Mutating a Minibinder Against D-Alanyl-D-Alanine Dipeptidase

The target is D-alanyl-D-alanine dipeptidase from Myxococcota.

Target sequence: MSCRPVALTLVLALASGSSACTEPPTKPPPQAGPVEPRAPEPIPPPSTKFDVGAPPLATRAPPQGMASISVLDPSIRLDIRYATTANFTGMPLPGYVPGEAWLTTEAAEALVRVQQALAADDLGLLVFDAYRPRRATEAMVTWAENAGRRELLDGGYVARDSNHNRGNTVDLTLVSLQTGRELDMGSAWDTFSKASHYAAAKGEAMANRKRLRKAMSAQGFEPYELEWWHFTLPSDPSPPVRDEAYGP

Starting binder sequence: VSFDEDDSPEGRRLRRRLRRFLRRFLSDSDAEVVERILRSPDYTPEVKKRAKRFLEENYEGFSDLEDLD

This is the structural model for those sequences.
């Protein structure tokens, strides 16, 4: 094996004793091609057991024009991860308490009708977010800026102005009433990538996304193409942005 | 017990007692929506049964609404 220097200028004064097989890399490391925005790590799935337990009484009554999902239909499951550390920021967001979710009265009623239609197929809803206090949206934006994840703001995954703050928007998935497990939707809730775009799923995940969208649309909810889980009940006029906290 | 649209004096009194009960324990908006769920033909008997069970389990006096003085 011949160890010859690459056509590099040698310092003859050093009389390099080793023209060893060691040479600097002749190629730079491969450069990454265009990179999709980095998503936060997937949020762990919630407990898989479906539970229609009675929630405790809300610590604060919903404001006028809004209703409590759990009071209206306790069979609608809640997993309000923004009240916990199990969200993309890693911290509970301001204004949330565990186990509470409000919607405008019209959206809450519509959601109950979605739940009853799904029950005919042994399916139910699991709600991840509903009304979001404005302060929590501000905390999401601050987190994205401080974490160096500005692309999430620019890409439409973290909104500076969110319809969730109006109380007519809900993030949710399907669960099997038979097994108590979430259905495969092709990506976890709050996965901020192209995998979460409605049209990106395939096979059974696509069938489940279609099933969710059909059930929600039948009750007047409109989907968001970037987030398979996100639905808004439009109204005229739009409900106001609010900063009412769930807790004291 | 059924809270469906019944225009008899007895039906109207029962619905008034229901409304008073709901407003004692719930926000005005929750009470209004729960009353609509219990009364409207748009909801299945199963949904109505779940709503009634929730009220029975969490608030005193729901089972007594049919006791007329």
């Amino acid at each position: 094996m011949s160890c010859r220097p690459v056509a590099l200028t040698l310092v003859l004064a050093l009389a390099s004793g080793s023209s060893a097989c060691t040479e600097p890399p002749t190629k730079p490391p491969p450069q990454a091609g265009p990179v999709e925005p980095r998503a936060p790590e997937p949020i762990p799935p919630p407990s898989t057991k479906f539970d229609v337990g009675a929630p405790p009484l809300a610590t604060r009554a919903p404001p006028q024009g809004m209703a409590s999902i759990s009071v209206l239909d306790p069979s609608i499951r809640l997993d309000i991860r923004y009240a916990t550390t199990a969200n993309f920021t890693g911290m509970p967001l301001p204004g949330y308490v565990p186990g509470e979710a409000w919607l405008t009265t019209e959206a809450a009623e519509a959601l109950v009708r979605v739940q009853q239609a799904l029950a005919a197929d042994d399916l139910g809803l699991l709600v991840f977010d509903a009304y979001r206090p404005r302060r929590a949206t501000e905390a999401m934006v601050t987190w994205a800026e401080n974490a160096g994840r500005r692309e999430l703001l620019d890409g439409g995954y973290v909104a500076r102005d969110s319809n969730h703050n109006r109380g007519n928007t809900v993030d949710l998935t399907l669960v099997s009433l038979q097994t108590g497990r979430e259905l495969d939707m092709g990506s976890a809730w709050d996965t901020f990538s192209k995998a979460s775009h409605y049209a990106a799923a395939k096979g059974e995940a696509m069938a489940n996304r279609k099933r969710l969208r059909k059930a929600m649309s039948a009750q007047g909810f409109e989907p968001y193409e970037l987030e398979w889980w996100h639905f808004t009940l439009p109204s005229d006029p739009s409900p106001p942005v609010r900063d009412e906290a769930y807790g004291p | 017990v059924s809270f469906d649209e019944d225009d008899s004096p007895e039906g109207r009194r029962l619905r008034r007692r229901l409304r008073r009960f709901l407003r004692r324990f719930l926000s005005d908006s929750d009470a209004e929506v729960v009353e609509r769920i219990l009364r409207s033909p748009d909801y299945t008997p199963e949904v109505k049964k779940r709503a009634k069970r929730f009220l029975e389990e969490n608030y005193e006096g729901f089972s007594d609404l049919e006791d007329l003085d």

Every complex described here is a prediction, and each effect on binding is computed from the modelled interface rather than measured.

Mutant 1. Changing the binder's arginine 50 to leucine sends computed binding far below that of the starting design, which serves as the baseline. From helix 3, Arg50 forms a salt bridge with target Asp73 and a hydrogen bond with target Ser75. Leucine can supply neither, which may be why the mutant cannot be placed reliably on the target.

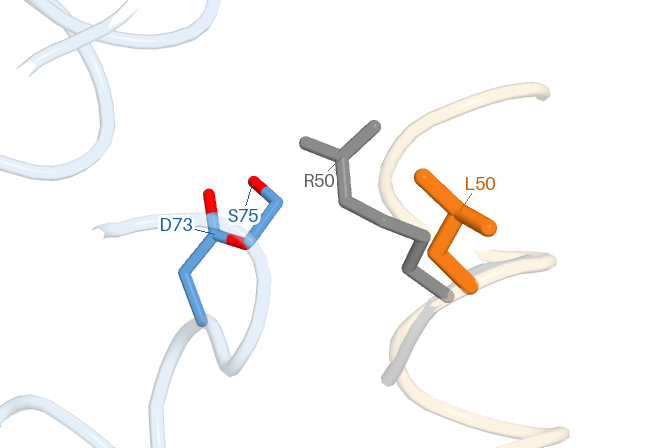
Arginine 50 (gray) to leucine (orange), overlaid on the baseline pose, with target Asp73 and Ser75 in blue. Here and below, any dashes link polar atoms that lie close in one sampled model; only those that persist from model to model count as bonds in the text.

Mutant 2. With tyrosine 43 to aspartate and valine 47 to glutamine, the design ranks far lower. The binder's loop residue Tyr43 lies against target Val112 and Arg113, hydrogen bonding to the latter, while its Val47 rests on target Gln116. The mutant has no dependable binding pose. Lost nonpolar surface is a plausible cause, though neither mutation can be blamed alone.

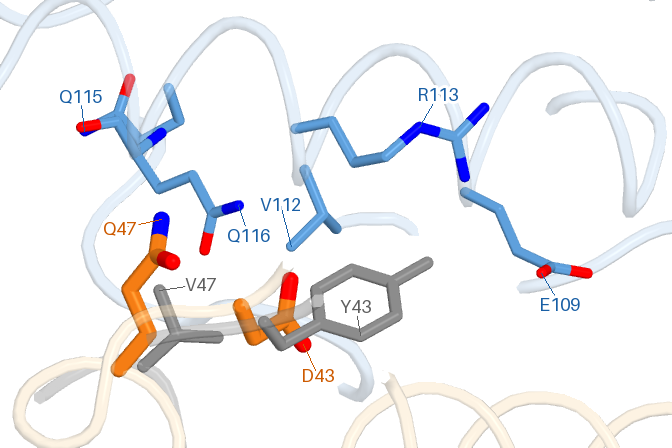
Tyrosine 43 to aspartate and valine 47 to glutamine, overlaid on the baseline pose near target Val112, Arg113 and Gln116.

Mutant 3. Valine 34 to leucine is paired with aspartate 42 to lysine, and computed binding goes up. In helix 2, Val34 only grazes target Val71 and Leu72, whereas the longer leucine packs against Leu72. Lys42 keeps the backbone hydrogen bond to target Gln116, although it brings a positive charge near target Arg113. The binder's Arg50 also gains contact with target Pro74. Better hydrophobic packing may explain the gain, but the mutations are not tested separately. Both enter the baseline.

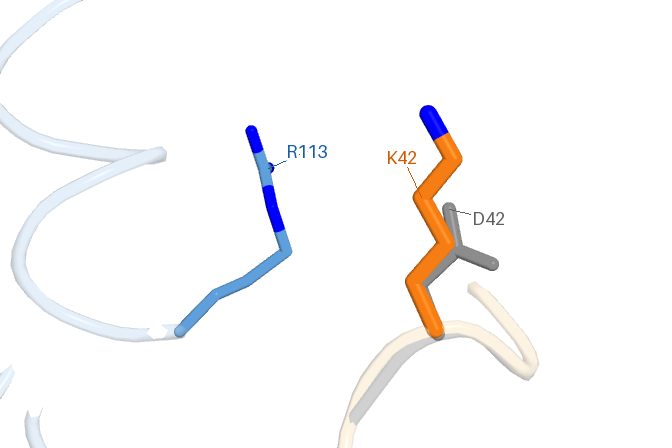
Aspartate 42 to lysine, beside target Arg113.

Mutant 4. The predicted effect of tyrosine 43 to phenylalanine is negative. The ring still meets target Val112 and Arg113 and now touches Glu109, but the hydrogen bond to Arg113 is gone. The binder also shifts, and its Thr44 loses a hydrogen bond to target Gln116. The cost may come from this rearrangement more than from the missing hydroxyl itself.

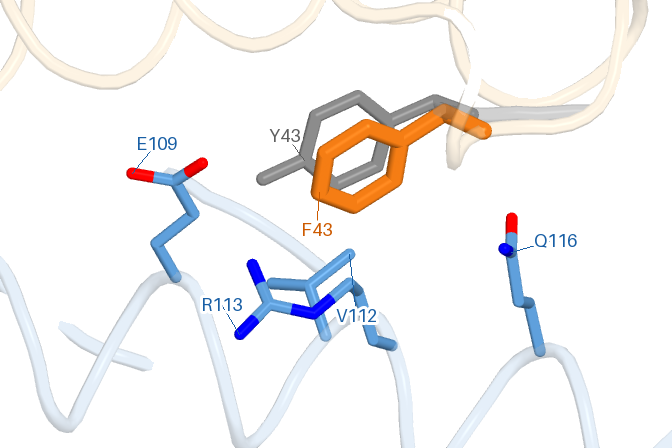
Tyrosine 43 to phenylalanine, with target Glu109, Val112, Arg113 and Gln116.

Mutant 5. Aspartate 30 to glutamate, together with lysine 42 to asparagine, leaves computed binding about the same. Glu30 keeps the hydrogen bond to the backbone of target Ser68, but loses the bond to its side chain and trades packing on target Ser68 and Val71 for Ala67. Asn42 removes the like charge near target Arg113, and the binder's Ser29 gains hydrogen bonds to target Gln64. Gains and losses may cancel, and the baseline stands.

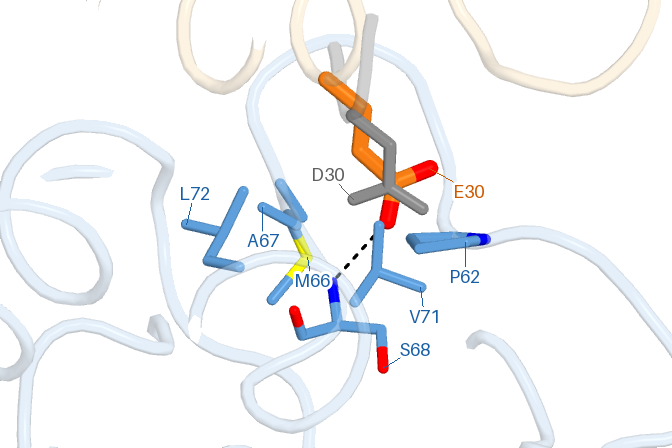
Aspartate 30 to glutamate, with target Pro62, Ala67, Ser68 and Val71.

Mutant 6. After mutation of valine 47 to lysine, the design is predicted to bind far worse. Val47 sits in helix 3 against target Gln116, and with lysine there no convincing complex emerges. A long, charged side chain is probably hard to fit where a compact, nonpolar one sits.

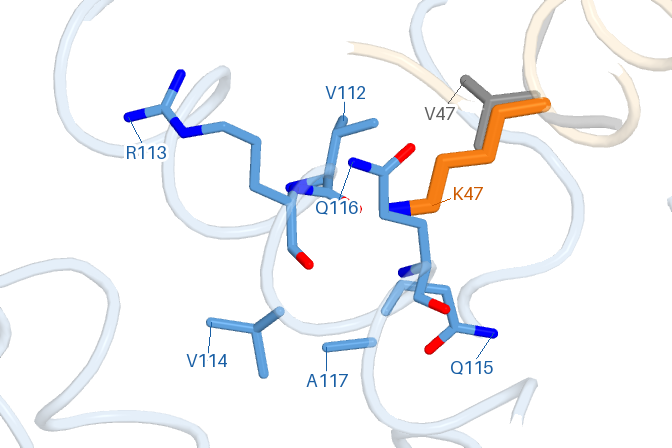
Valine 47 to lysine, overlaid on the baseline pose near target Val112, Arg113 and Gln116.

Mutant 7. Changing serine 29 to glycine gives a mutant that ranks higher. Ser29, in helix 2, hydrogen bonds to the backbone of target Gly65 and Met66, while glycine makes hardly any contact. Elsewhere, the binder's Arg36 gains packing and its Tyr43 a hydrogen bond, both with target Glu109, although its Leu26 and Ile37 lose contact with target Val71 and Leu72, respectively. Removing the side chain may let the helix settle more favorably. Gly29 joins Leu34 and Lys42 in the baseline.

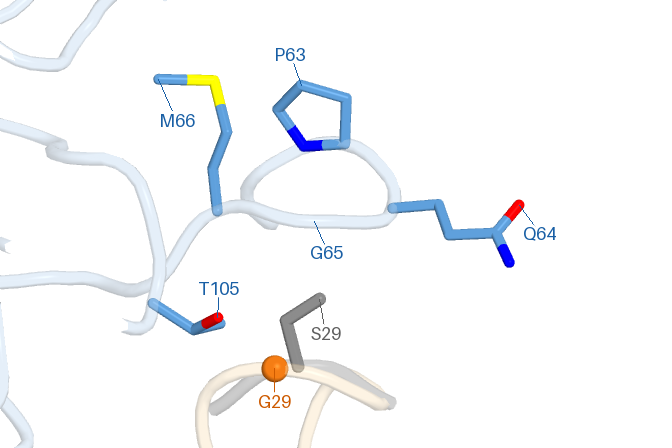
Serine 29 to glycine, with target Gly65, Met66 and Thr105.

Mutant 8. Tyrosine 43 to phenylalanine, repeated on the new baseline, has an essentially neutral predicted effect. The hydrogen bonds to target Glu109 and Arg113 disappear, yet the ring packs against both residues and Val112. This suggests that the ring does most of the work, and that the penalty in mutant 4 depends on the surrounding sequence and pose.

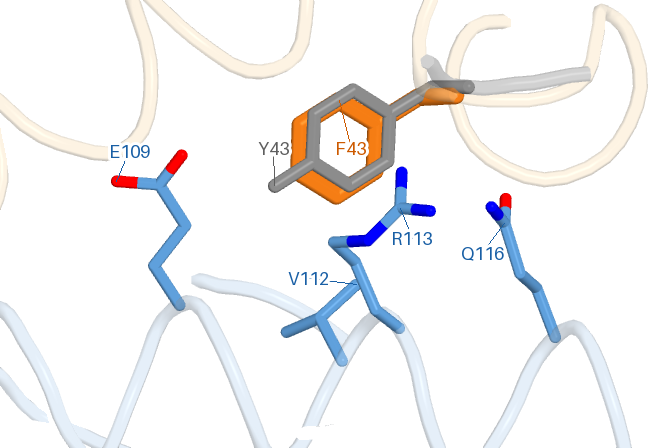
Tyrosine 43 to phenylalanine, near target Glu109, Val112 and Arg113.

Mutant 9. Computed binding drops steeply on changing valine 33 to arginine. Val33 projects from helix 2 among target Leu72, Thr105 and Glu109, and the mutant finds no reliable placement. Although arginine could in principle pair with the glutamate, the site is probably too tight for it.

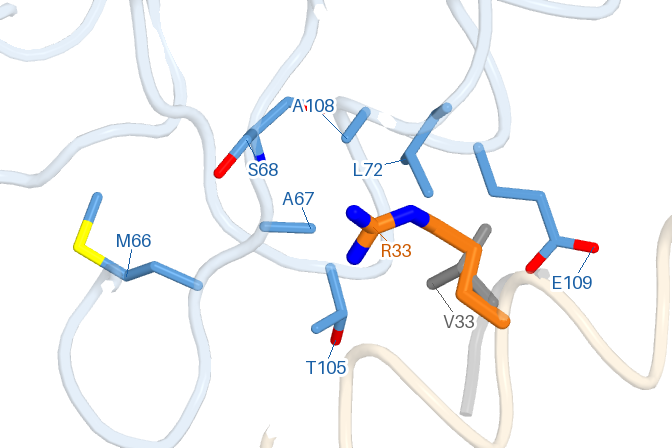
Valine 33 to arginine, overlaid on the baseline pose among target Leu72, Thr105 and Glu109.

Mutant 10. With serine 40 to glycine, the design ranks about level with the baseline. Neither residue makes lasting contact with the target from this loop position. The binder's Asp30 loses a hydrogen bond to target Ser68 at no evident cost, and the mutation is not kept.

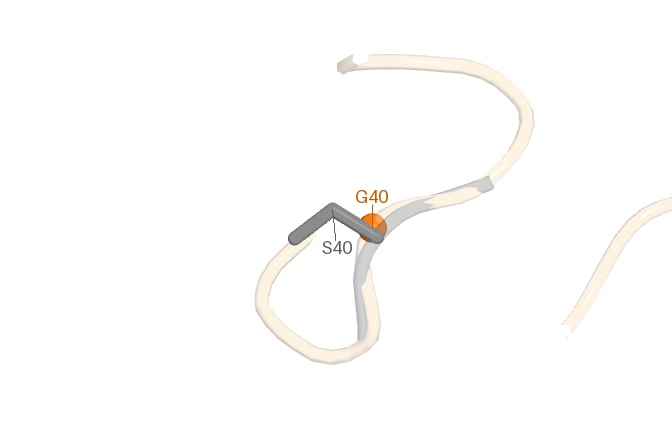
Serine 40 to glycine, with no target residue near enough to show.

Mutant 11. Phenylalanine 54 to serine makes little difference to computed binding. Phe54, in helix 3, covers target Val71 and Pro74, whereas serine merely brushes Pro74. The contacts do not explain why losing so much packing is tolerated. The baseline retains phenylalanine.

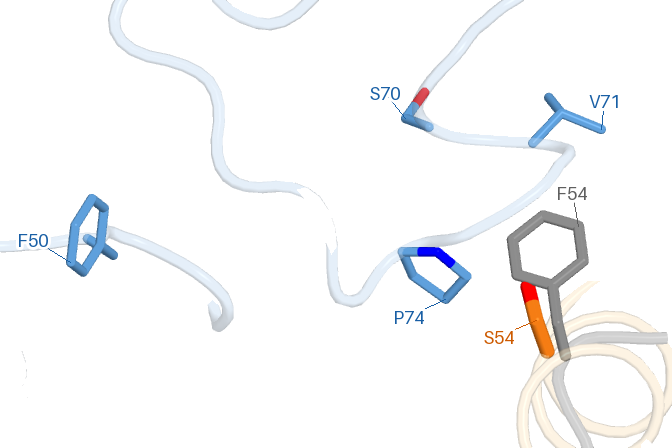
Phenylalanine 54 to serine, with target Val71 and Pro74.

Mutant 12. For asparagine 58 to isoleucine, the predicted effect is strongly negative. Asn58, in helix 3, has no persistent contact with the target, yet the mutant yields no trustworthy complex. The contacts offer no explanation.

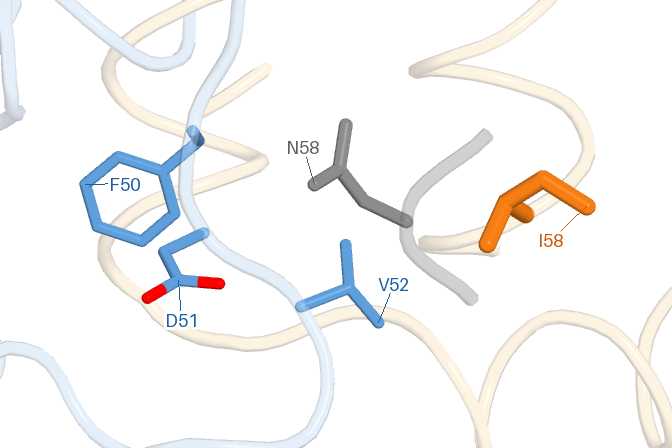
Asparagine 58 to isoleucine, overlaid on the baseline pose near target Phe50, Asp51 and Val52.

Mutant 13. A design combining serine 2 to asparagine with tyrosine 43 to phenylalanine is predicted to bind about as well as the baseline. Loop position 2 has no stable target contact with either residue. Phe43 again gives up hydrogen bonding while packing against target Glu109, Val112 and Arg113, in agreement with mutant 8. Neither mutation is carried forward.

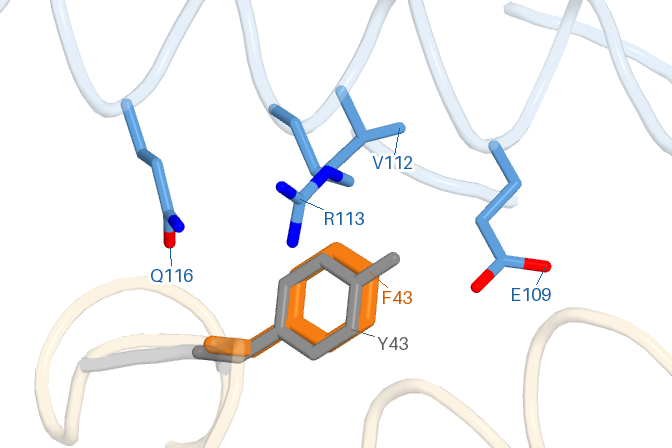
Tyrosine 43 to phenylalanine, beside target Glu109, Val112, Arg113 and Gln116.

Mutant 14. Glutamate 32 to tyrosine plus phenylalanine 54 to isoleucine ranks far lower. Tyr32 packs against target Thr105, which the glutamate scarcely reaches, while Ile54 loses the ring's packing on target Val71 and Pro74. The binder moves, giving up hydrogen bonds to target Ser68 and Gln116 and the contact between its Ile37 and target Val112. Since serine is tolerated at position 54, losing the ring is unlikely to be the whole cause. The bulky tyrosine, the branched isoleucine or both may displace the binder.

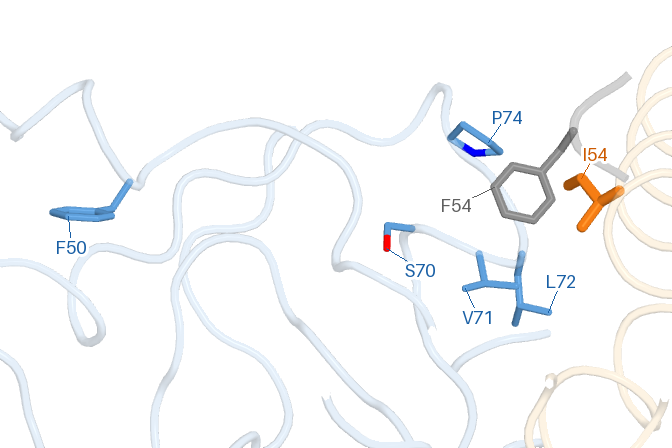
Phenylalanine 54 to isoleucine, with target Val71, Leu72 and Pro74.

Mutant 15. Computed binding goes down with arginine 50 to serine. The short side chain only skims target Pro74, losing the salt bridge to target Asp73 and the hydrogen bond to Ser75. Taken with mutant 1, this suggests that the site favors arginine's reach and positive charge.

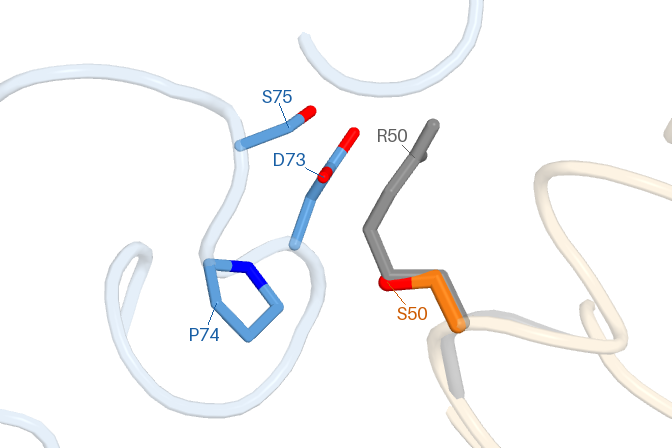
Arginine 50 to serine, with target Asp73, Pro74 and Ser75.

Mutant 16. Glycine 29 to isoleucine and tyrosine 43 to threonine together have a large negative predicted effect. The binder's position becomes uncertain. Isoleucine adds bulk near target Met66, Ala67 and Thr105, and threonine removes the ring that lies on target Val112 and Arg113. Either could be responsible.

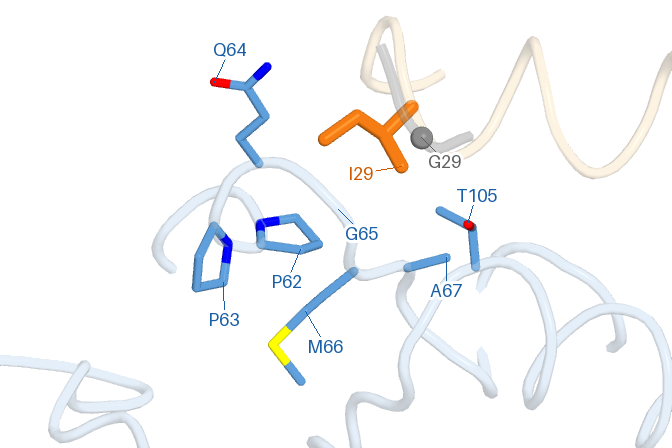
Glycine 29 to isoleucine, with target Gly65, Met66, Ala67 and Thr105.

Mutant 17. Carrying valine 33 to leucine and arginine 36 to lysine, this mutant is predicted to bind much worse. In the baseline, both helix 2 residues press against target Glu109, and Arg36 forms a salt bridge with it. The mutations preserve hydrophobicity and charge, yet no credible pose results. Shape and length probably matter here, though the two effects cannot be separated.

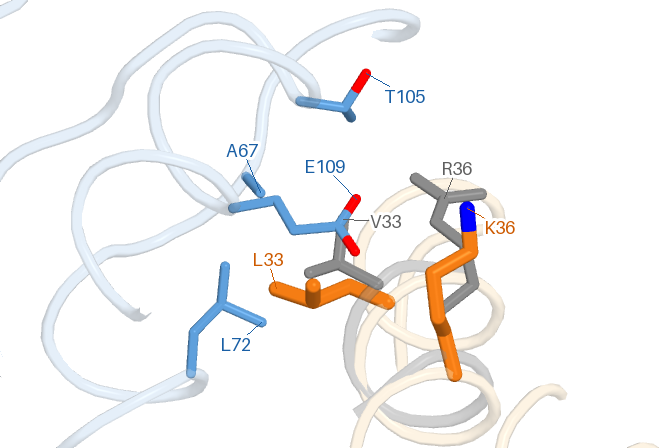
Valine 33 to leucine and arginine 36 to lysine, overlaid on the baseline pose near target Leu72, Thr105 and Glu109.

Mutant 18. With aspartate 30 to threonine and glutamate 32 to leucine, computed binding falls sharply. Asp30 hydrogen bonds to the backbone and side chain of target Ser68 and rests on target Val71, while Glu32 hardly engages target Thr105. The mutant cannot be positioned with confidence. Losing the carboxylate at position 30 is a plausible cause, but neither mutation is tested alone.

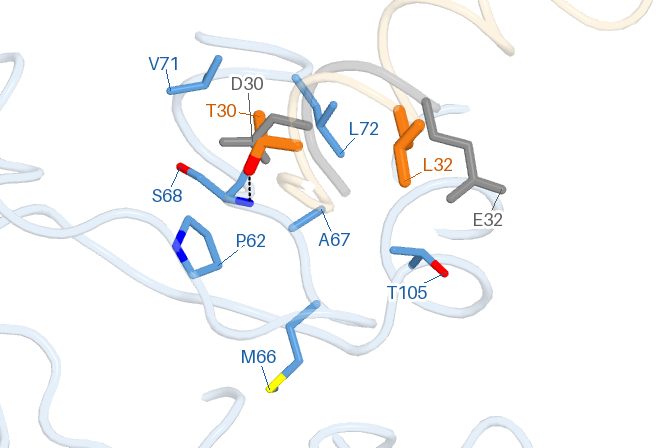
Aspartate 30 to threonine and glutamate 32 to leucine, with target Ser68, Val71 and Thr105.

The best design overall is mutant 7, which carries serine 29 to glycine, valine 34 to leucine and aspartate 42 to lysine. It ranks far higher than the starting design, and its interface is predicted with confidence.

Final binder sequence: VSFDEDDSPEGRRLRRRLRRFLRRFLSDGDAEVLERILRSPKYTPEVKKRAKRFLEENYEGFSDLEDLD

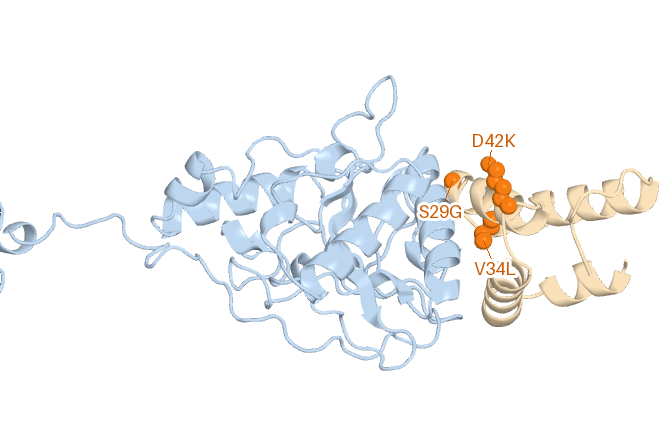
The final complex, with the target in pale blue, the binder in pale orange and the side chains that differ from the start as orange spheres.

Along the binder's helix 2, the predictions favor glycine at position 29 and a carboxylate at 30 facing target Ser68. They also favor a compact valine at 33 and a leucine at 34 against target Leu72, and an arginine at 36 paired with target Glu109. The evidence for positions 30, 34 and 36 comes only from paired mutations. In the following loop, they favor an aromatic ring at 43 over target Val112 and Arg113, with the hydroxyl optional once Gly29 is present. The binder's Thr44 and Val47 hold target Gln116 in the model, and arginine is preferred at 50 to reach target Asp73 and Ser75.

The predictions disfavor long, charged side chains at binder positions 33 and 47, leucine or serine at 50, and isoleucine at 58. Paired mutations that remove the ring at 43 or put a large hydrophobic residue at 32 also fare badly. Overall, the modelled site prefers closely fitting nonpolar side chains around target Leu72 and Val112, bordered by charged residues that reach specific partners.